A phenylalanine juts from a helix of the DUF4258 domain-containing protein of Turneriella parva, and a 67-residue minibinder gathers two helices and a loop around its ring. That protein is our target, though the sequence here may be just one domain of it.

The target: MDEKRFEFSGHAIRRMFEREISVNDVKQAVKANEVIAAYPDDKPLPSRLLFHRGKTGVTHVIAAFDAEHNSEIIISVYRPDPLLWDETLRQRK

The starting binder: DERRKKILKKLLKILKKSGKIESKKAKKFAEKQVDEIAENNTIVDDDKVDFVKTYSGDDFVEYLKFQ

The predicted pose of the binder on its target:
């Protein structure tokens, strides 16, 4: 069985640097796969919003799964703003 | 090795685009990520995935993608 691949965009890398989020944090979020929103109309592939609570805080990851290549494409990575998200950081206010 | 060096160069190029960086902080971050990226199953691609341009519907969803 082919292992799942991860593809990081330059945008995602720049956000990870700015937010101090590691590649390992993102891989853990994808592996845990806690989906809190779906974006089925995204092109070229549907995407989803993932939640992950790590040691340094909560990370939200937007990823699209490319089944043809067994690949997770990392579109965006950020720390959820508590002014926009409820106390669980999983639901929008 | 040559793969680590190539990845490090790519990461630093990507991070240089984010602004006027004294590159110590960017280099430190990149060096911490290189081994995780050097795994066979990880790719860094500076070419944008064209998700934002092909979906122009909900302005809030687009806002989150650019956070």

The phenylalanine is the target's F17. Beside it, the binder's second helix runs past target V23 and K27, a short binder strand pairs with the backbone of target F6 and F8, and a long loop sets binder F51 against target P44, L45, A64 and I75.

All structures and effects on binding here come from computation, not experiment. Each step makes substitutions in the parent sequence, the best design so far, and only an improvement replaces it.

With I43L and D46N, the binder is predicted to hold the target about as strongly as before. Leucine keeps the backbone hydrogen bonds to target F6 and F8 and still rests against E7. Asparagine gives up the salt bridge to target R14, which suggests that this charge pair is dispensable in the starting design. Neither substitution is kept.

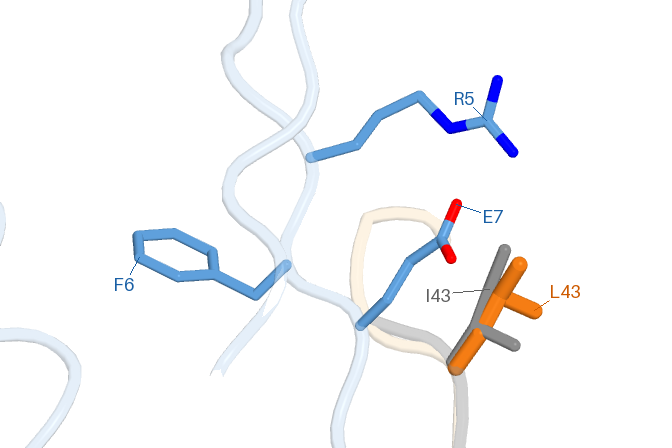
I43L beside target R5, F6 and E7, with the old side chain in gray, the new one in orange and target residues in blue. These views use one predicted model apiece and draw its polar contacts as dashes; only those that persist from model to model count as bonds in the text.

Introduce F29E and I43T, and what you get is a predicted decline in binding. Binder F29, in the second helix, lies against target M16 and F17, whereas glutamate reaches only F17. Threonine preserves the strand pairing but loses touch with target E7, and the binder shifts. A charge on a greasy patch is a plausible cause, though either substitution could contribute.

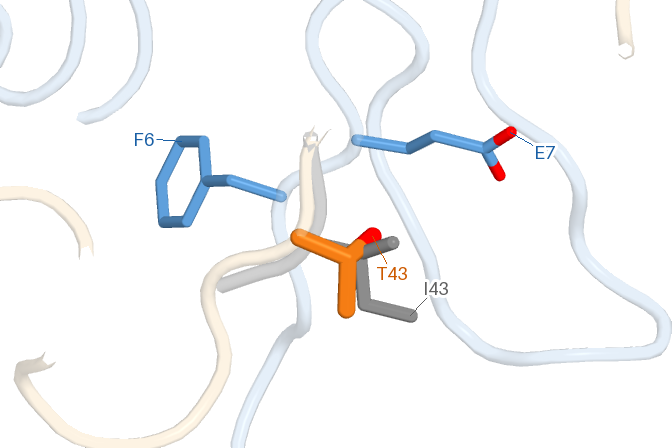
I43T with target F6 and E7.

The computed effect of N41S and V49Y on binding is favorable. Valine in the long loop has no steady partner, but tyrosine hydrogen-bonds to target E7 and lays its ring against E7, P44 and I73. The binder resettles, with S41 against target F6 and F8 and binder N40 taking over the backbone pairing with F6. The added contact probably helps, and both substitutions enter the parent sequence.

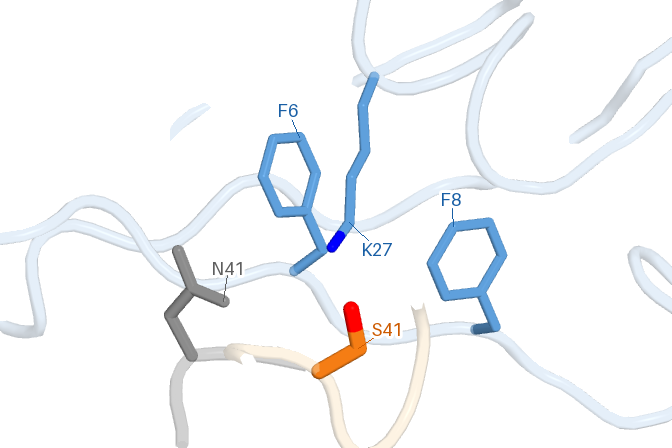
N41S near target F6, F8 and K27, with the old binder laid onto the new pose.

Once I37L, K53F, T54S and F60Y are in place, binding is expected to increase. Leucine keeps the second helix's contact with target V23 and also reaches F8. In the loop, two idle positions find partners: F53 meets target D42 and I75, and S54 hydrogen-bonds to D42. Position 60 has no steady contact before or after. The credit can't be divided, and all four carry forward.

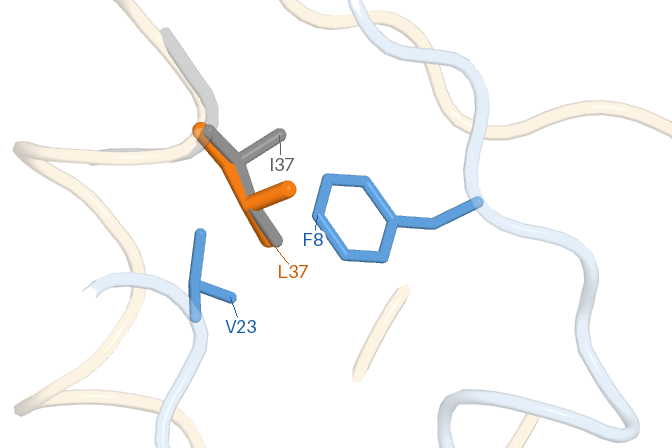
I37L with target F8 and V23.

The next step builds F29A and Y55F into the parent sequence, giving a far weaker predicted binder. No reliable placement on the target emerges, so there are no new contacts to read. Y55 has no steady partner in the parent, while alanine strips away the ring that covers target M16 and F17. That makes F29A the likelier cause.

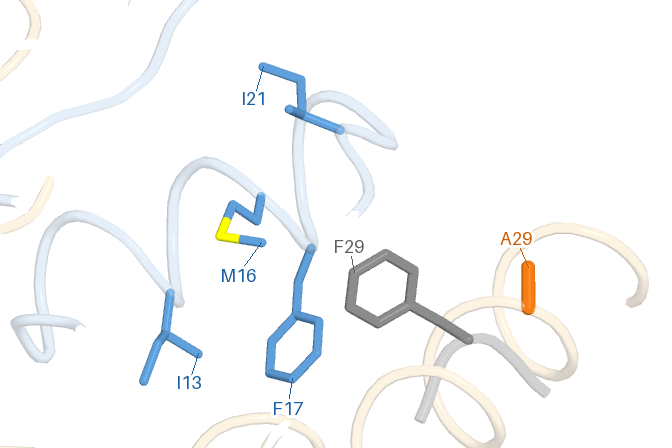
F29A with target I13, M16, F17 and I21.

If the binder takes S18W, I43Y, S54K and D58Y, it is predicted to bind much less strongly. Tryptophan makes fuller contact with target R14, but the binder moves and other contacts go. I43, which now sits against target I13, becomes a tyrosine that only grazes the target's strand. K54 loses the hydrogen bonds to target D42, and Y58 loses the salt bridge to target R92. Several of these losses may add up.

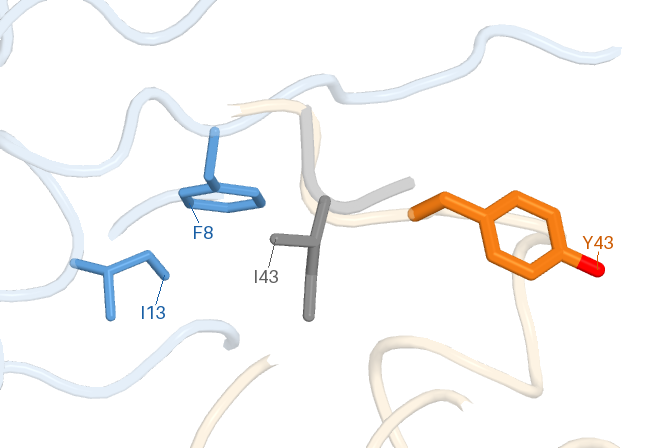
I43Y with target F8 and I13.

Make D58E alone, and you get essentially no shift in modelled binding. The longer side chain keeps its charge but no longer touches target R92 or forms a salt bridge with it. That pairing seems to be worth little, so its loss is unlikely to explain the previous step. D58 stays.

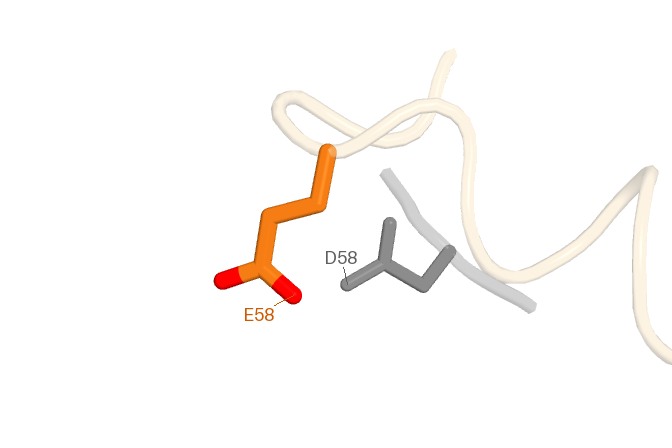
D58E with the old binder laid onto the new pose and no target residue near enough to draw.

The predicted effect of S41A and Y49V is detrimental. Alanine fits against target F6 and F8 but lacks serine's hydrogen bond to K27. Valine, back at position 49, loses tyrosine's contacts with target E7 and I73, and the binder shifts. Each substitution removes a hydroxyl group from the interface, and either could matter.

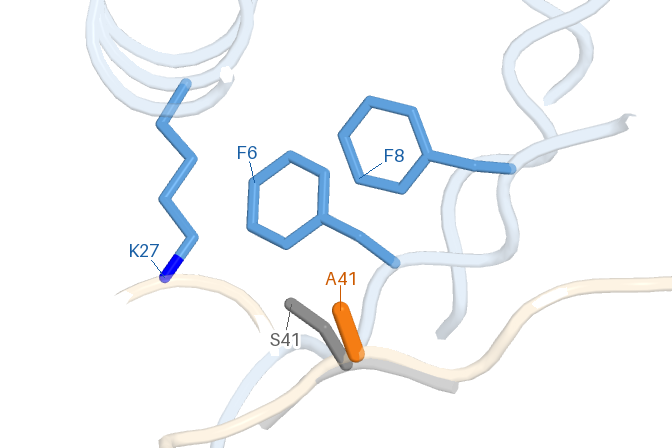
S41A with target F6, F8 and K27.

With I21Y, binding is expected to rise above that of the parent sequence. Oddly, the tyrosine only brushes target F17, where isoleucine sits against it. The gains come from its neighbors in the loop between the first two helices: binder S18 now touches F17 and hydrogen-bonds to target E18, and binder K20 also meets E18. The benefit may therefore be indirect, through a better-placed loop. Y21 joins the parent sequence.

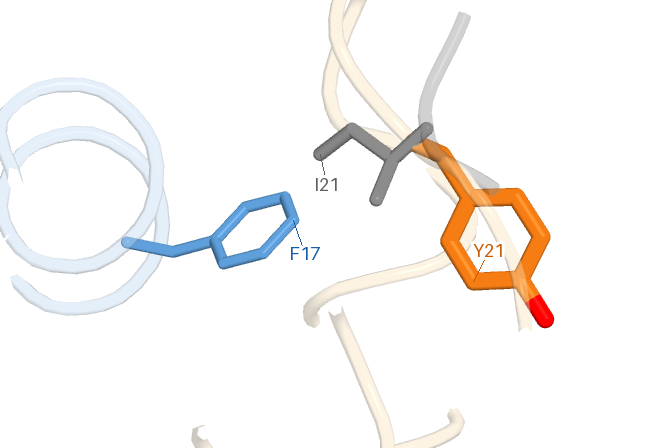
I21Y with target F17.

Built from that parent, the Q33L variant is by far the weaker binder in prediction. Glutamine lies against target S22 and V23 and hydrogen-bonds to the V23 backbone. Leucine still touches V23, but its side chain cannot make that bond. A turn along the helix, binder E36 also loses its hold on target N24 and K27. The amide probably fixes this stretch of helix in place.

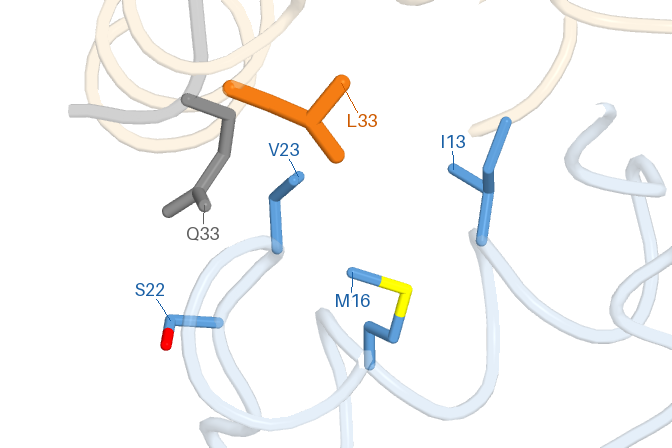
Q33L with target I13, M16, S22 and V23.

Give the binder L37Y, and it is predicted to bind less strongly. Tyrosine retains leucine's contacts with target F8 and V23 and adds I13, while binder E36 slips away from target N24. Touching more residues need not mean fitting better: the ring may be too bulky, or its hydroxyl too polar, for this hydrophobic spot.

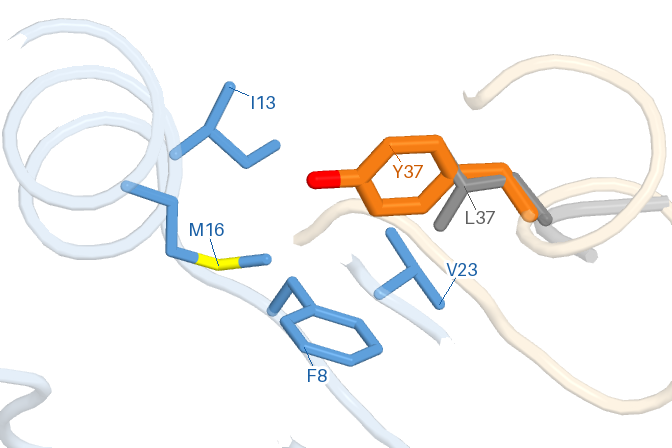
L37Y with target F8, I13, M16 and V23.

Introduce I14L, Y49L, Y63L and F66Y, and computed binding declines. In the first helix, L14 keeps target G10 but loses I13. L49 touches target S9 in place of E7 and I73, and binder K48 loses its salt bridge to E7. Positions 63 and 66 have little or no contact in either form, so suspicion falls mainly on 14 and 49.

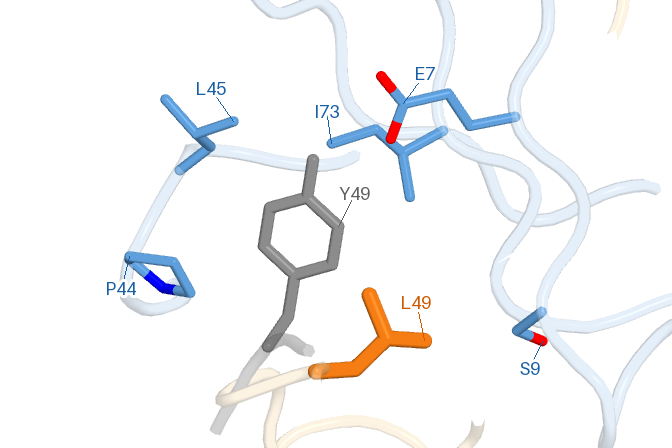
Y49L with target E7, S9, P44, L45 and I73.

The modelled effect of V52N and F53R is roughly neutral. Position 52 loses its backbone pairing with target K43, position 53 leaves target D42 and I75, and binder S54 lets go of D42. The contacts don't explain why this costs so little, but it cautions against crediting F53 and S54 for the earlier gain. The parent sequence stands.

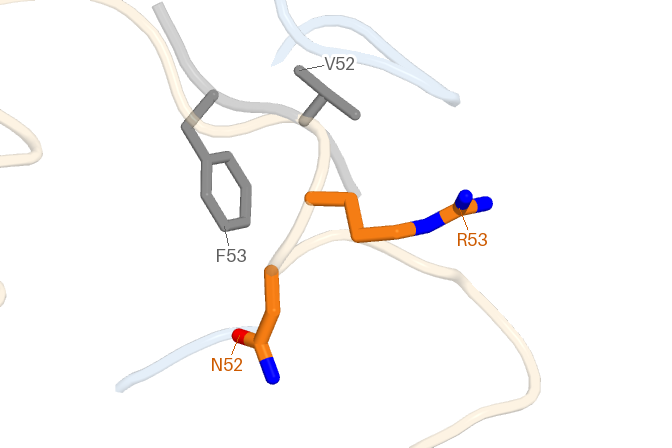
V52N and F53R with the old binder laid onto the new pose and no target residue near enough to draw.

Once S23D, Y49G, S54T and Y60F are made, binding is expected to fall sharply. Glycine abandons target E7 and I73 and may loosen the loop. T54 trades target D42 for backbone pairing with K43, F60 adds target W85 to the R92 contact that Y60 now makes, and binder position 23 stays off the interface. Binder S18 also loses target F17 and E18. Losing Y49 again coincides with a decline, though it may not account for the whole drop.

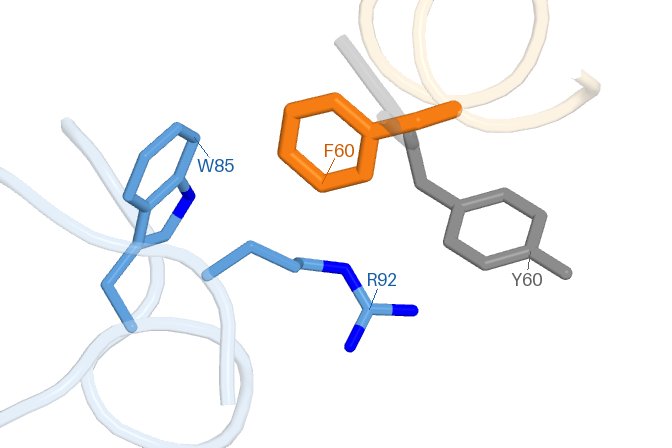
Y60F with target W85 and R92.

The variant carrying F29A and V44S is a much weaker predicted binder than its parent, and where it sits on the target is uncertain. In the parent, V44 rests on target E7 and S9 and pairs with the F8 backbone, so serine could do harm there. Still, F29A has now given the same result with different companions, which points toward the missing ring over target M16 and F17.

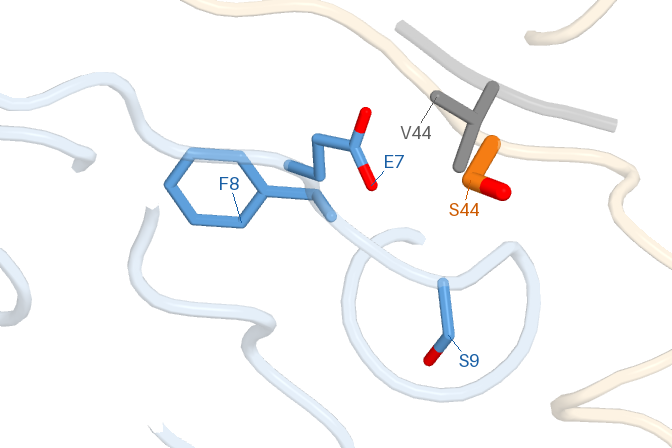
V44S with target E7, F8 and S9.

If Y21W and V44F go in, the binder is expected to bind less strongly. Tryptophan, like tyrosine, only skims target F17. F44 keeps valine's contacts and adds target F8 and I73, plus a backbone bond to G10, yet binder I43 loses target I13 and binder E39 loses its bond to target K27. The larger ring may nudge the strand out of its best fit, although W21 could share the blame.

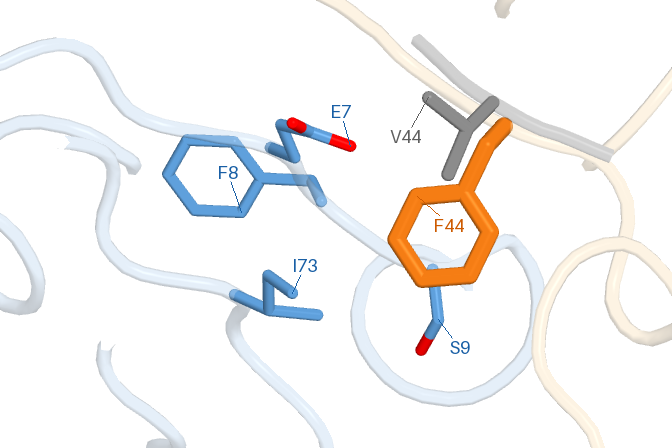
V44F with target E7, F8, S9 and I73.

Introduce N40D, and predicted binding hardly moves. Aspartate keeps the backbone pairing with target F6 and swaps a hydrogen bond to target E3 for a salt bridge with K27, a natural choice for an acid. Binder E39 gains a salt bridge to K27 too, but E39 and S41 lose hydrogen bonds to it. The trades appear to cancel, and N40 stays.

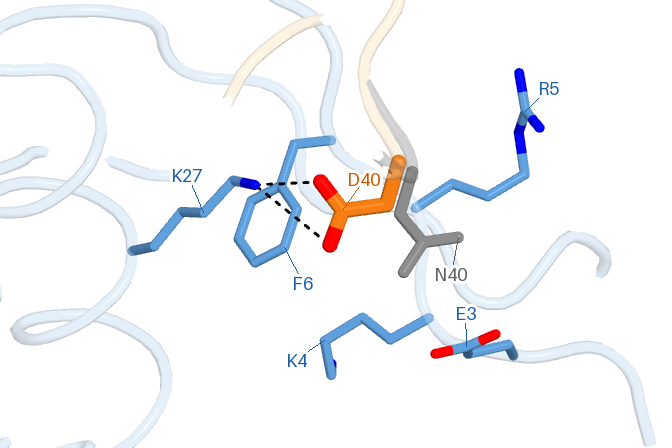
N40D with target E3, K4, R5, F6 and K27.

The computed effect of V52I is about neutral. Both residues meet target K43 backbone to backbone, an interaction that an extra side-chain carbon should hardly affect. The parent sequence keeps its valine.

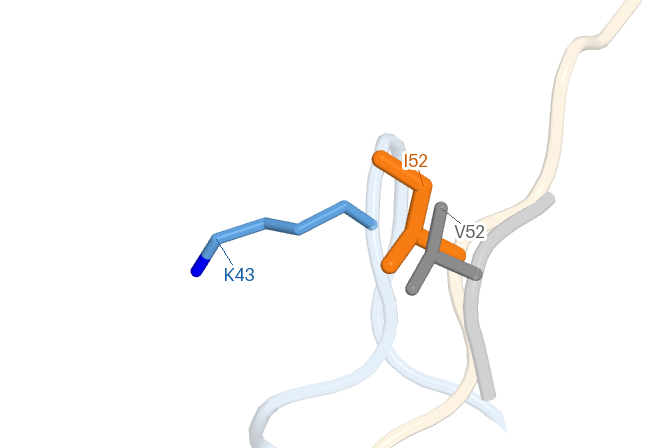
V52I with target K43.

The best design is therefore the one reached at the I21Y step. It carries I21Y, I37L, N41S, V49Y, K53F, T54S and F60Y, and it is predicted to bind far better than the starting binder, with a confidently modelled interface.

Its sequence: DERRKKILKKLLKILKKSGKYESKKAKKFAEKQVDELAENSTIVDDDKYDFVFSYSGDDYVEYLKFQ

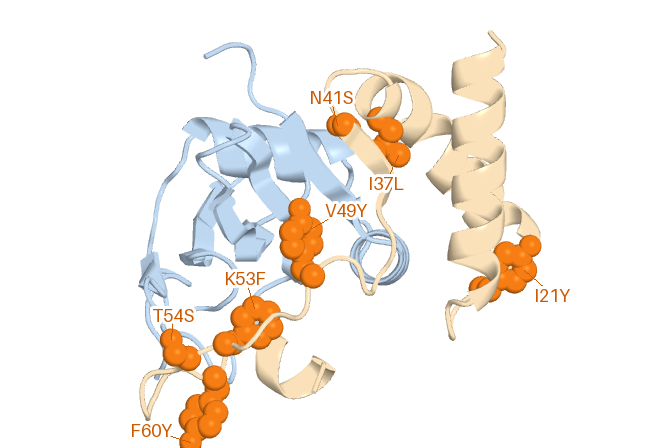
The whole final complex, with the target in pale blue, the binder in pale orange and side chains that differ from the start as orange spheres.

So what does this target want? The predictions favor hydrophobic cover for its I13, M16 and F17, supplied by binder L11, I14, L15 and F29. Every variant that replaces F29 with alanine or glutamate fares worse, although each carries a second substitution. The clearest evidence comes from single substitutions: tyrosine over isoleucine at binder position 21, glutamine over leucine at 33, where it bonds to the target's V23 backbone, and leucine over tyrosine at 37, against target F8 and V23.

Along the target's F6 to F8 strand, the predictions favor backbone pairing with modest side chains, as at binder S41, I43 and V44, followed by a tyrosine at 49 that can both hydrogen-bond to target E7 and cover I73. Variants with aromatic rings at 43 or 44, or with valine, leucine or glycine at 49, all fare worse, again alongside other substitutions. There appears to be more freedom at binder positions 40, 52, 53 and 58, and little predicted reward for simply adding a salt bridge.